Fitting a nanobody to a MarR family regulator

How can a binder cover a helical surface on which hydrophobic side chains lie among charged ones? It has to bury the first kind without stranding the second away from water or a partner. Here the binder is a nanobody, and the target is a MarR family transcriptional regulator from Lachnoclostridium.

Target sequence: MESFLVNFIKMDKLYLQTCHEVVCDYDLTRNEVICLLFLQNNKPLDSAKDIVQYRKISKGLVAKSVESLIDSGYLTVIKDALDSRILHLHPTKECEPILIKLAKARDEFHNYLMAGISEEDQLLLDKISQQMITNLEGMIS

Starting nanobody: DVQLQASGGGSVQAGGSLRLSCVASQNISSFVFTGWYRQVPGSQRERVALIVFELADFAGSVEGRFTISRDNAKNSIYLQMNNLKPEDSAVYYCRAFGFRDYWGQGTQVTVSS

Co-folded model of the target and the binder:
Amino acid sequence: MESFLVNFIKMDKLYLQTCHEVVCDYDLTRNEVICLLFLQNNKPLDSAKDIVQYRKISKGLVAKSVESLIDSGYLTVIKDALDSRILHLHPTKECEPILIKLAKARDEFHNYLMAGISEEDQLLLDKISQQMITNLEGMIS
Amino acid sequence: DVQLQASGGGSVQAGGSLRLSCVASQNISSFVFTGWYRQVPGSQRERVALIVFELADFAGSVEGRFTISRDNAKNSIYLQMNNLKPEDSAVYYCRAFGFRDYWGQGTQVTVSS
């Protein structure tokens, strides 16, 4: 049991490192990269609260990263049409070259990670991992 | 332990070319990231070119002028530097990293105007 948890931690750290390395010329922090990865990969979710839940980064670090990305011209903030307390974060056109590099890194990482694993087993892995999370949430609730 | 041996540096005039080589003592293919960094005295090392799995990525200042390649059979990575400029003068270091992290000893490149 413990060994597979450690293996998933190592895989995720290498994934995040891969993403950071392909955009290192843009002078982004690791947390800023994580925010952009969230927004690219988890549409339609697009709030700072959603980013906090994504990898359990503290609210303060997410807020600081989002502010920095806005100041650099990579994100805009749009109020929700029905509830002005909800703030949506949208990548700008200036951010597109970064997002392209992140998408290529994600696809390459996925291809190497899943080499020799069938599509059926990949889907089964997603299902099993989601069930494990649901089991723990059911016990805590 | 992995040892990285960098070579191929030297002096050239602006507009010239050099090819750097880095030979690893063990399987270079076991590293997710392999590539080249450079350093001018008093500055931090900066990335020049990196192979990330099979993707090549370049610093903006060298894009279009430099190419990078890896030969897994020879445990080597190469940096072809064309149209060299005086600002390319630096010590060039190869690096292989991922789960582990190793640096070569560096090779000096000097470009005169």
């Amino acid at each position: 049991m413990e060994s597979f948890l450690v293996n998933f931690i190592k895989m995720d750290k290498l994934y995040l490192q891969t993403c950071h390395e392909v955009v290192c010329d843009y002078d982004l922090t690791r947390n800023e990269v994580i925010c952009l990865l969230f927004l690219q990969n988890n549409k339609p979710l697009d709030s700072a609260k959603d980013i906090v839940q994504y990898r359990k980064i503290s609210k303060g670090l997410v807020a600081k990263s989002v502010e920095s990305l806005i100041d650099s011209g990579y994100l805009t903030v749009i109020k929700d049409a029905l509830d002005s307390r909800i703030l949506h974060l949208h990548p700008t056109k200036e951010c597109e070259p970064i997002l392209i590099k992140l998408a290529k890194a994600r696809d390459e990482f996925h291809n190497y990670l899943m080499a020799g694993i069938s599509e059926e087993d990949q889907l089964l892995l997603d299902k099993i991992s989601q069930q494990m999370i649901t089991n723990l949430e059911g016990m805590i609730s | 332990d992995v040892q990285l041996q960098a070579s191929g540096g030297g002096s050239v005039q602006a507009g010239g070319s050099l090819r750097l080589s880095c030979v690893a003592s063990q399987n270079i293919s076991s590293f997710v990231f392999t590539g080249w960094y450079r350093q001018v005295p008093g500055s931090q090392r900066e990335r020049v070119a990196l192979i990330v799995f099979e993707l090549a990525d370049f610093a903006g200042s060298v894009e279009g002028r430099f190419t990078i390649s890896r030969d897994n059979a020879k445990n080597s990575i190469y940096l072809q530097m064309n149209n060299l400029k005086p600002e390319d003068s630096a010590v060039y270091y190869c690096r292989a990293f991922g789960f582990r992290d190793y640096w070569g000893q560096g090779t000096q490149v000097t470009v005169s105007s």

All structures and binding effects are computed estimates, with no experiment to confirm them. Numbering runs sequentially along each chain, not by an antibody scheme. Every substitution is in the nanobody and is made on the current lead, initially the starting sequence.

1. Q: CDR2 residue F53 rests against target T18, E108, F109 and Y112, and L55 against target K104 and E108. G98 in CDR3 grazes target L14 and Q17. Briefly: F53I/L55I/G98W and binding?

A: It is predicted to impair it greatly. No reliable binding arrangement emerges. Losing the aromatic ring at 53 or crowding position 98 could be responsible, but the effects cannot be separated.

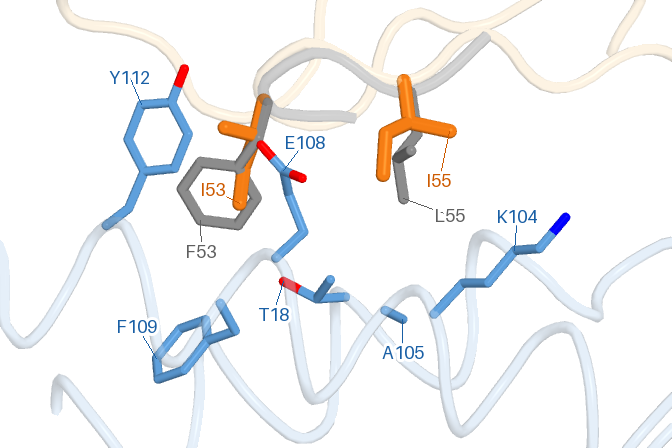
F53I and L55I overlaid on the earlier pose, with old side chains gray, new ones orange and target residues, including K104, E108 and Y112, blue. Dashes in these pictures mark polar contacts in a single prediction; the text counts only contacts that most of the models share.

2. Q: In CDR1, V32 touches target L14, while F33 spans target L14, Q17, T18 and E21. V52 in CDR2 meets target V22. How would you characterise the effect of V32L/F33Y/V52L?

A: Unfavourable: predicted binding suffers badly, and the mutant cannot be placed with confidence. Enlarging three contact residues together may overfill the interface.

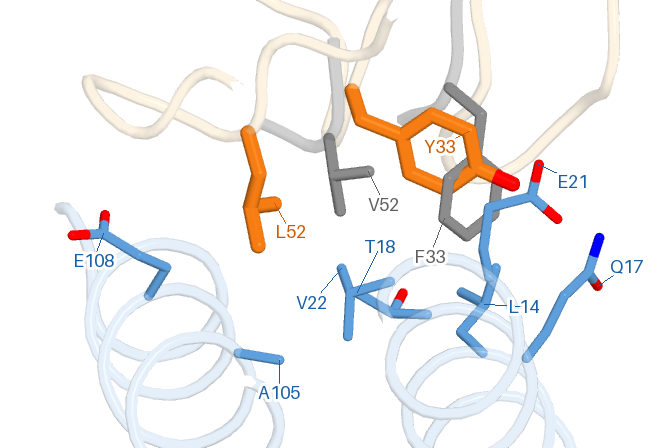
F33Y and V52L beside target L14, T18, E21 and V22.

3. Q: Nanobody L55 lies against target K104 and E108. Is L55D predicted to improve on the current lead?

A: No, it is a long step backward, with no convincing modelled complex. Aspartate probably gives up nonpolar packing along these long side chains while bringing a negative charge near E108.

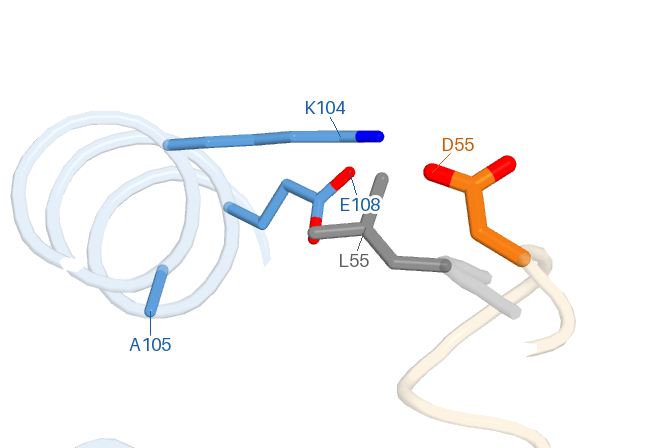
L55D beside target K104, A105 and E108.

4. Q: Nanobody V32, F33 and, marginally, G98 all meet target L14, with F33 also covering target Q17, T18 and E21. What does V32Y/F33T/G98W do to binding?

A: It impairs predicted binding severely, leaving the docking uncertain. Threonine may cover too little of the helix, or the new aromatic rings may not fit.

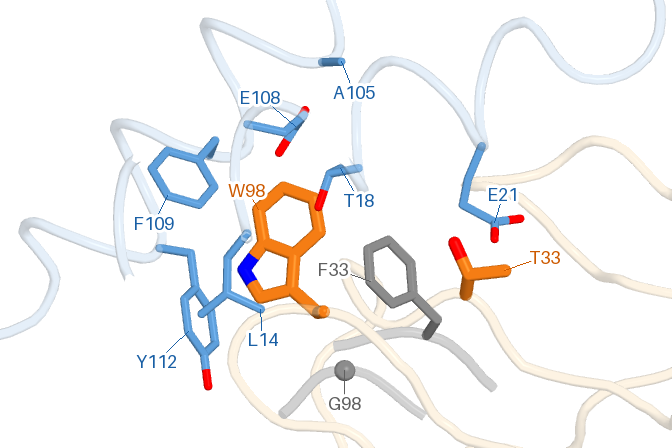
F33T and G98W with target residues including L14, T18 and E21.

5. Q: D57 in CDR2 forms a salt bridge with target K101. What is the effect of D57E?

A: Favourable: predicted binding improves, and this mutant becomes the current lead. E57 keeps the bridge and also contacts target V22, probably because its extra methylene adds reach and nonpolar surface. Meanwhile, framework R47 switches its salt bridge from target D25 to E21.

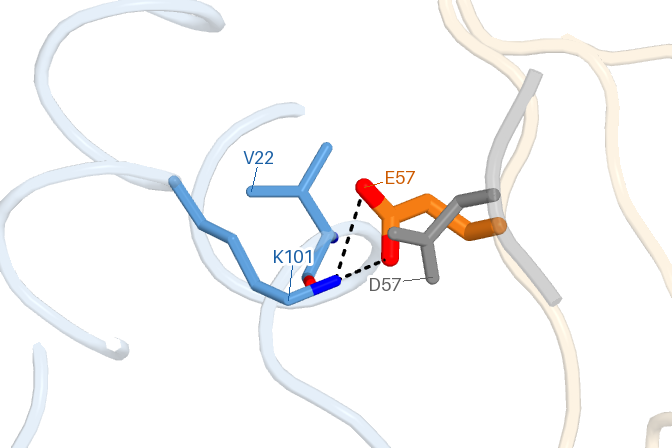
D57E beside target V22 and K101.

6. Q: Nanobody F53 contacts target T18, E108, F109 and Y112, and its neighbour E54 hydrogen-bonds to that tyrosine. F97 in CDR3 leans on target E21. Would you expect F53L/E54F/F97D to be an improvement?

A: No, predicted binding falls sharply, with no dependable pose. Plausible costs include the lost rings at 53 and 97, the lost polar group at 54 and repulsion between the new aspartate and target E21.

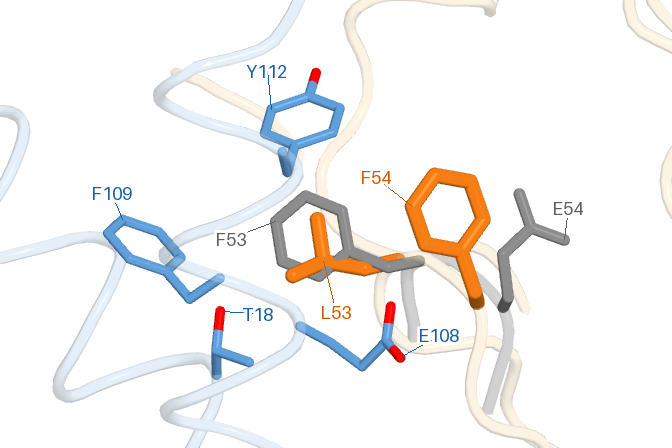
F53L and E54F beside target T18, E108, F109 and Y112.

7. Q: Nanobody F33 and CDR2 residue L50 both press on target E21, while A59 in CDR2 only brushes target D25. Briefly: F33Y/L50F/A59D and binding?

A: It impairs it greatly in the model, which finds no clear fit. Larger side chains may crowd E21, and aspartate may repel D25. F33Y has now appeared in two poor mutants, but never alone.

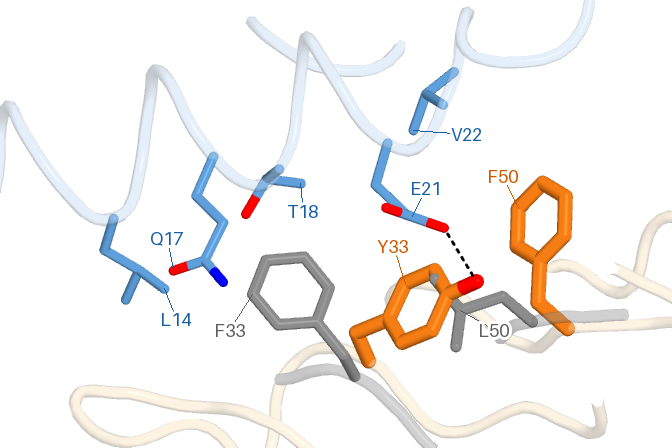
F33Y and L50F beside target Q17, T18, E21 and V22.

8. Q: Nanobody V32 touches target L14, and nanobody V52 touches target V22. How would you characterise V32I/V52L?

A: Favourable: modelled binding improves, and both substitutions join the current lead. I32 reaches target L14, T18, F109 and Y112, while L52 trades target V22 for T18, A105 and E108. Slightly larger aliphatic groups seem to span the helices better. Nanobody S30 and Y37 gain hydrogen bonds to target Y112 and E21 respectively, although F33 leaves target L14 and Q17, and R47 loses its bridge to E21. V52L was also in mutant 2, suggesting that its companions caused the trouble there.

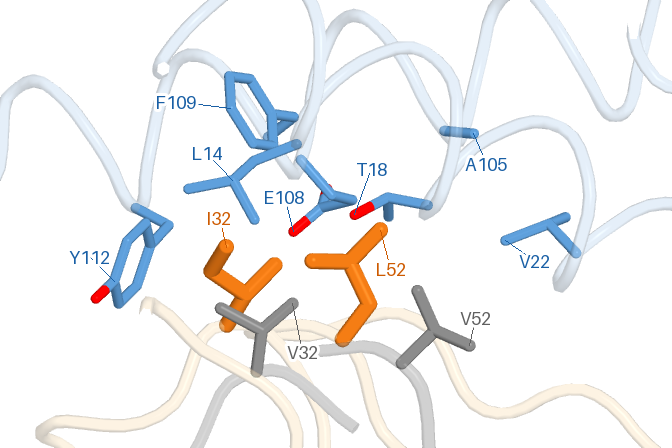
V32I and V52L among target L14, T18, A105, E108, F109 and Y112.

9. Q: Nanobody E57 lies against target V22 and pairs with target K101. Is the reversion E57D predicted to improve on the current lead?

A: No, it is a large step backward. D57 retains the salt bridge but loses V22, which supports the inference that length matters here even when charge is unchanged.

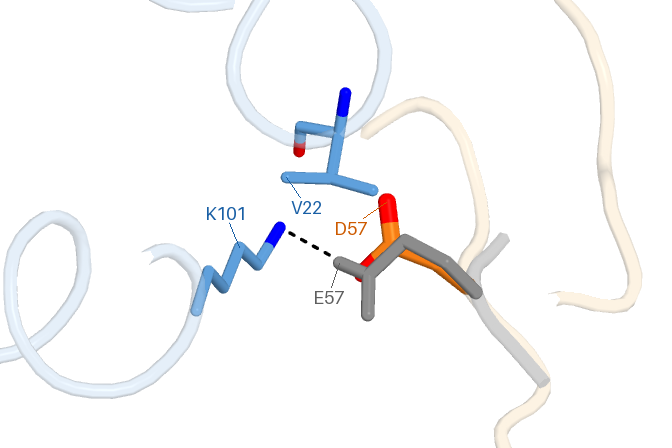
E57D beside target V22 and K101.

10. Q: Nanobody L50 meets target E21, and L52 nestles against target T18, A105 and E108. What does L50A/L52M do to binding?

A: It is predicted to impair it heavily, and no trustworthy complex results. Alanine may leave a gap, or flexible methionine may fit less snugly than leucine.

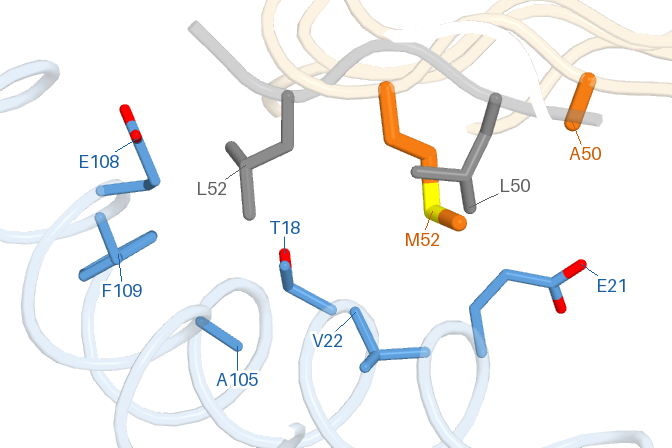
L50A and L52M beside target T18, E21, A105 and E108.

11. Q: The backbone of nanobody E54 hydrogen-bonds to target E108, L55 touches target V22 and E108, and A59 skims target D25. What is the effect of E54K/L55M/A59R?

A: Favourable: predicted binding improves, and all three are carried forward. K54 keeps the backbone bond, M55 lies along target K104, A105 and E108, and R59 forms a salt bridge with target D25. Added positive charge plausibly suits these acidic neighbours, though no substitution can be credited individually.

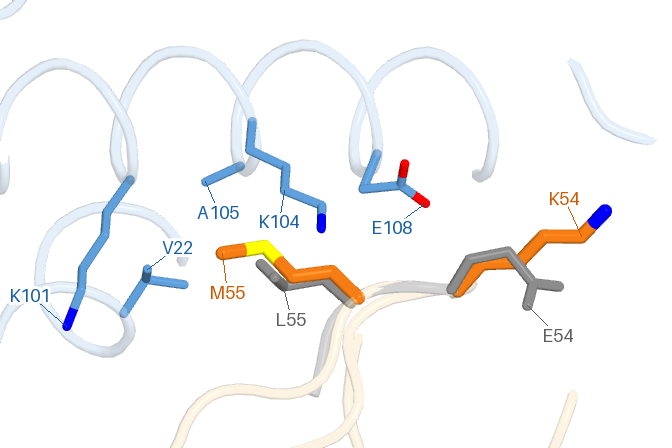
E54K and L55M beside target K104, A105 and E108.

12. Q: T34 in CDR1 makes no persistent contact with the target. Would you expect T34M to improve on the current lead?

A: No, predicted binding is far poorer. M34 makes no lasting contact either, but nanobody S30 loses its bond to target Y112, and I32 loses target T18 and F109. The longer side chain may displace CDR1 from within.

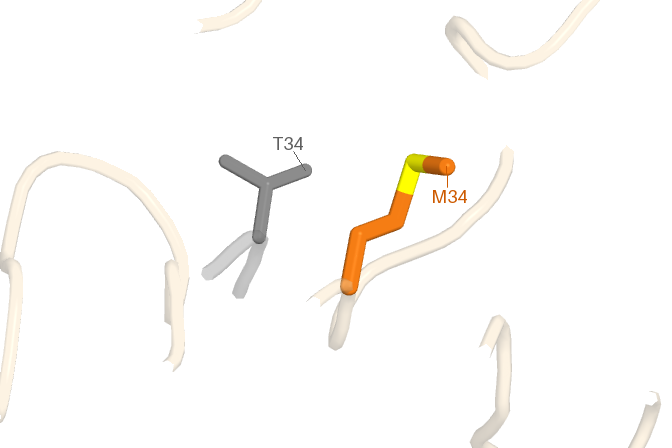
T34M, with no target residue near enough to draw.

13. Q: F31 in CDR1 grazes target Y112, nanobody L50 rests on target E21, and G98 brushes target L14. Briefly: F31Y/L50P/G98D and binding?

A: It impairs predicted binding severely, with no well-defined placement. Proline may distort the strand at position 50, and replacing glycine may strain CDR3, but neither is tested separately.

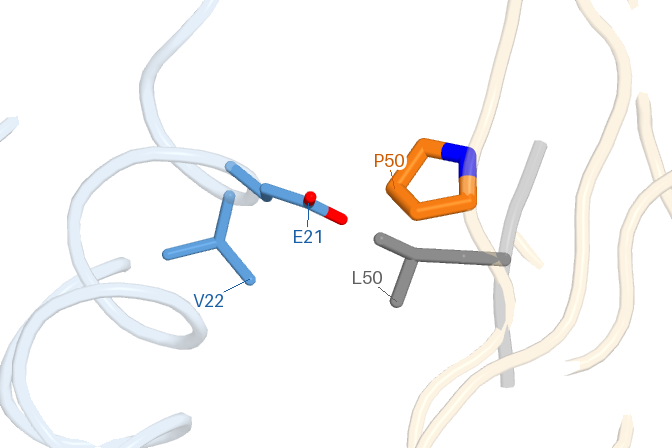
L50P beside target E21 and V22.

14. Q: Nanobody F31 scarcely meets target Y112, whereas E57 engages target V22 and K101. How would you characterise F31L/E57D?

A: Unfavourable: computed binding suffers greatly. L31 has no stable contact, and D57 keeps only its salt bridge. CDR1 loses the same contacts as in mutant 12, although nanobody F53 gains target F109 and F97 gains target E21. Given mutant 9, E57D could suffice to explain the decline, so the role of F31L is unclear.

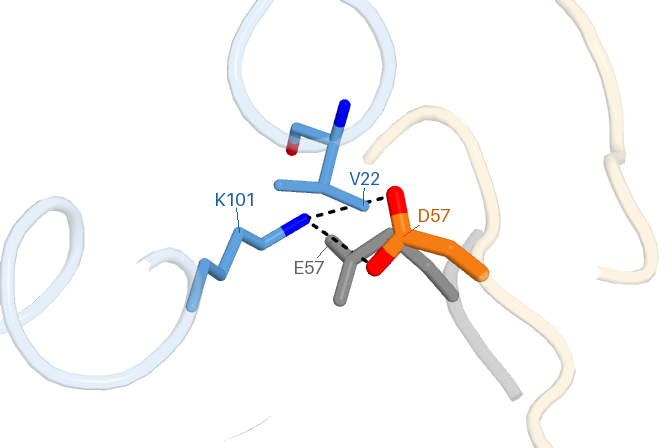
E57D with target V22 and K101.

15. Q: S30 in CDR1 hydrogen-bonds through its backbone to target Y112. Is S30Y predicted to be an improvement?

A: No, it is a major step backward. Y30 has no sustained contact, nanobody L52 loses target T18 and A105, and F53 loses target N111. The bulky ring may shift the binder, which would explain how a side-chain change breaks a backbone bond.

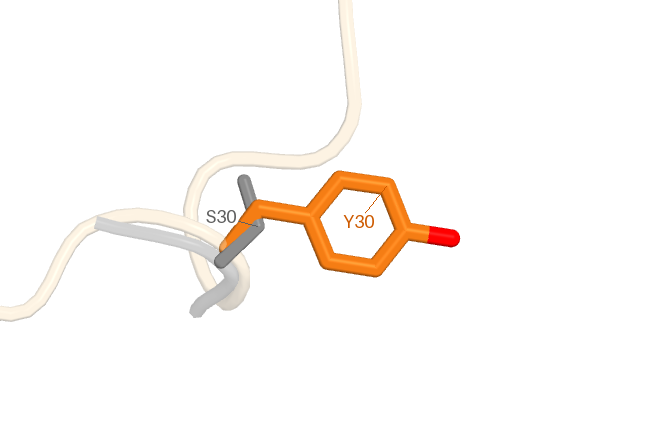
S30Y, with the old binder overlaid on the new pose and no target residue near enough to draw.

The best design is mutant 11, which carries V32I/V52L/E54K/L55M/D57E/A59R. Its interface is modelled with confidence, and it is predicted to bind far better than the start.

Final nanobody: DVQLQASGGGSVQAGGSLRLSCVASQNISSFIFTGWYRQVPGSQRERVALILFKMAEFRGSVEGRFTISRDNAKNSIYLQMNNLKPEDSAVYYCRAFGFRDYWGQGTQVTVSS

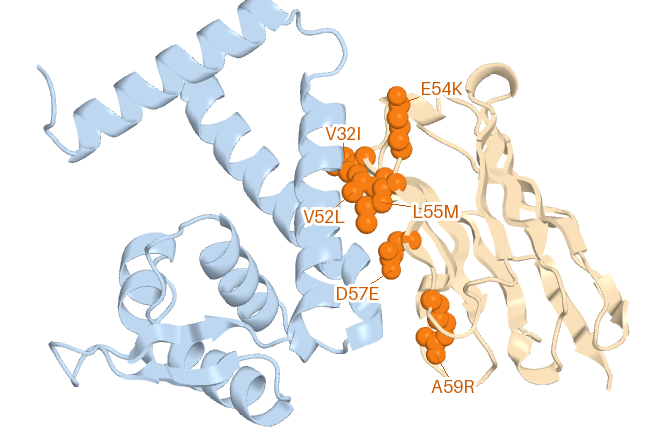
The final complex, with the target pale blue, the binder pale orange and side chains that differ from the start as orange spheres.

The predictions favour a hydrophobic centre, with nanobody I32 and L52 spanning from target T18 to the helix bearing A105, F109 and Y112. Nanobody F33, L50, F53, F97 and F99 add packing around them, and position 55 suits a nonpolar chain such as methionine or leucine.

Among polar contacts, they favour glutamate at 57, long enough to reach both target V22 and K101. Target E21 and D25 are met by nanobody Y37 and the basic R47, R59 and R95, while S30, K54 and G60 contribute backbone hydrogen bonds.

The clearest things to avoid are aspartate at 55 or 57 and added bulk at 30 or 34. Replacing F33, L50, F53 or G98 also looks risky, although that evidence comes only from combined substitutions.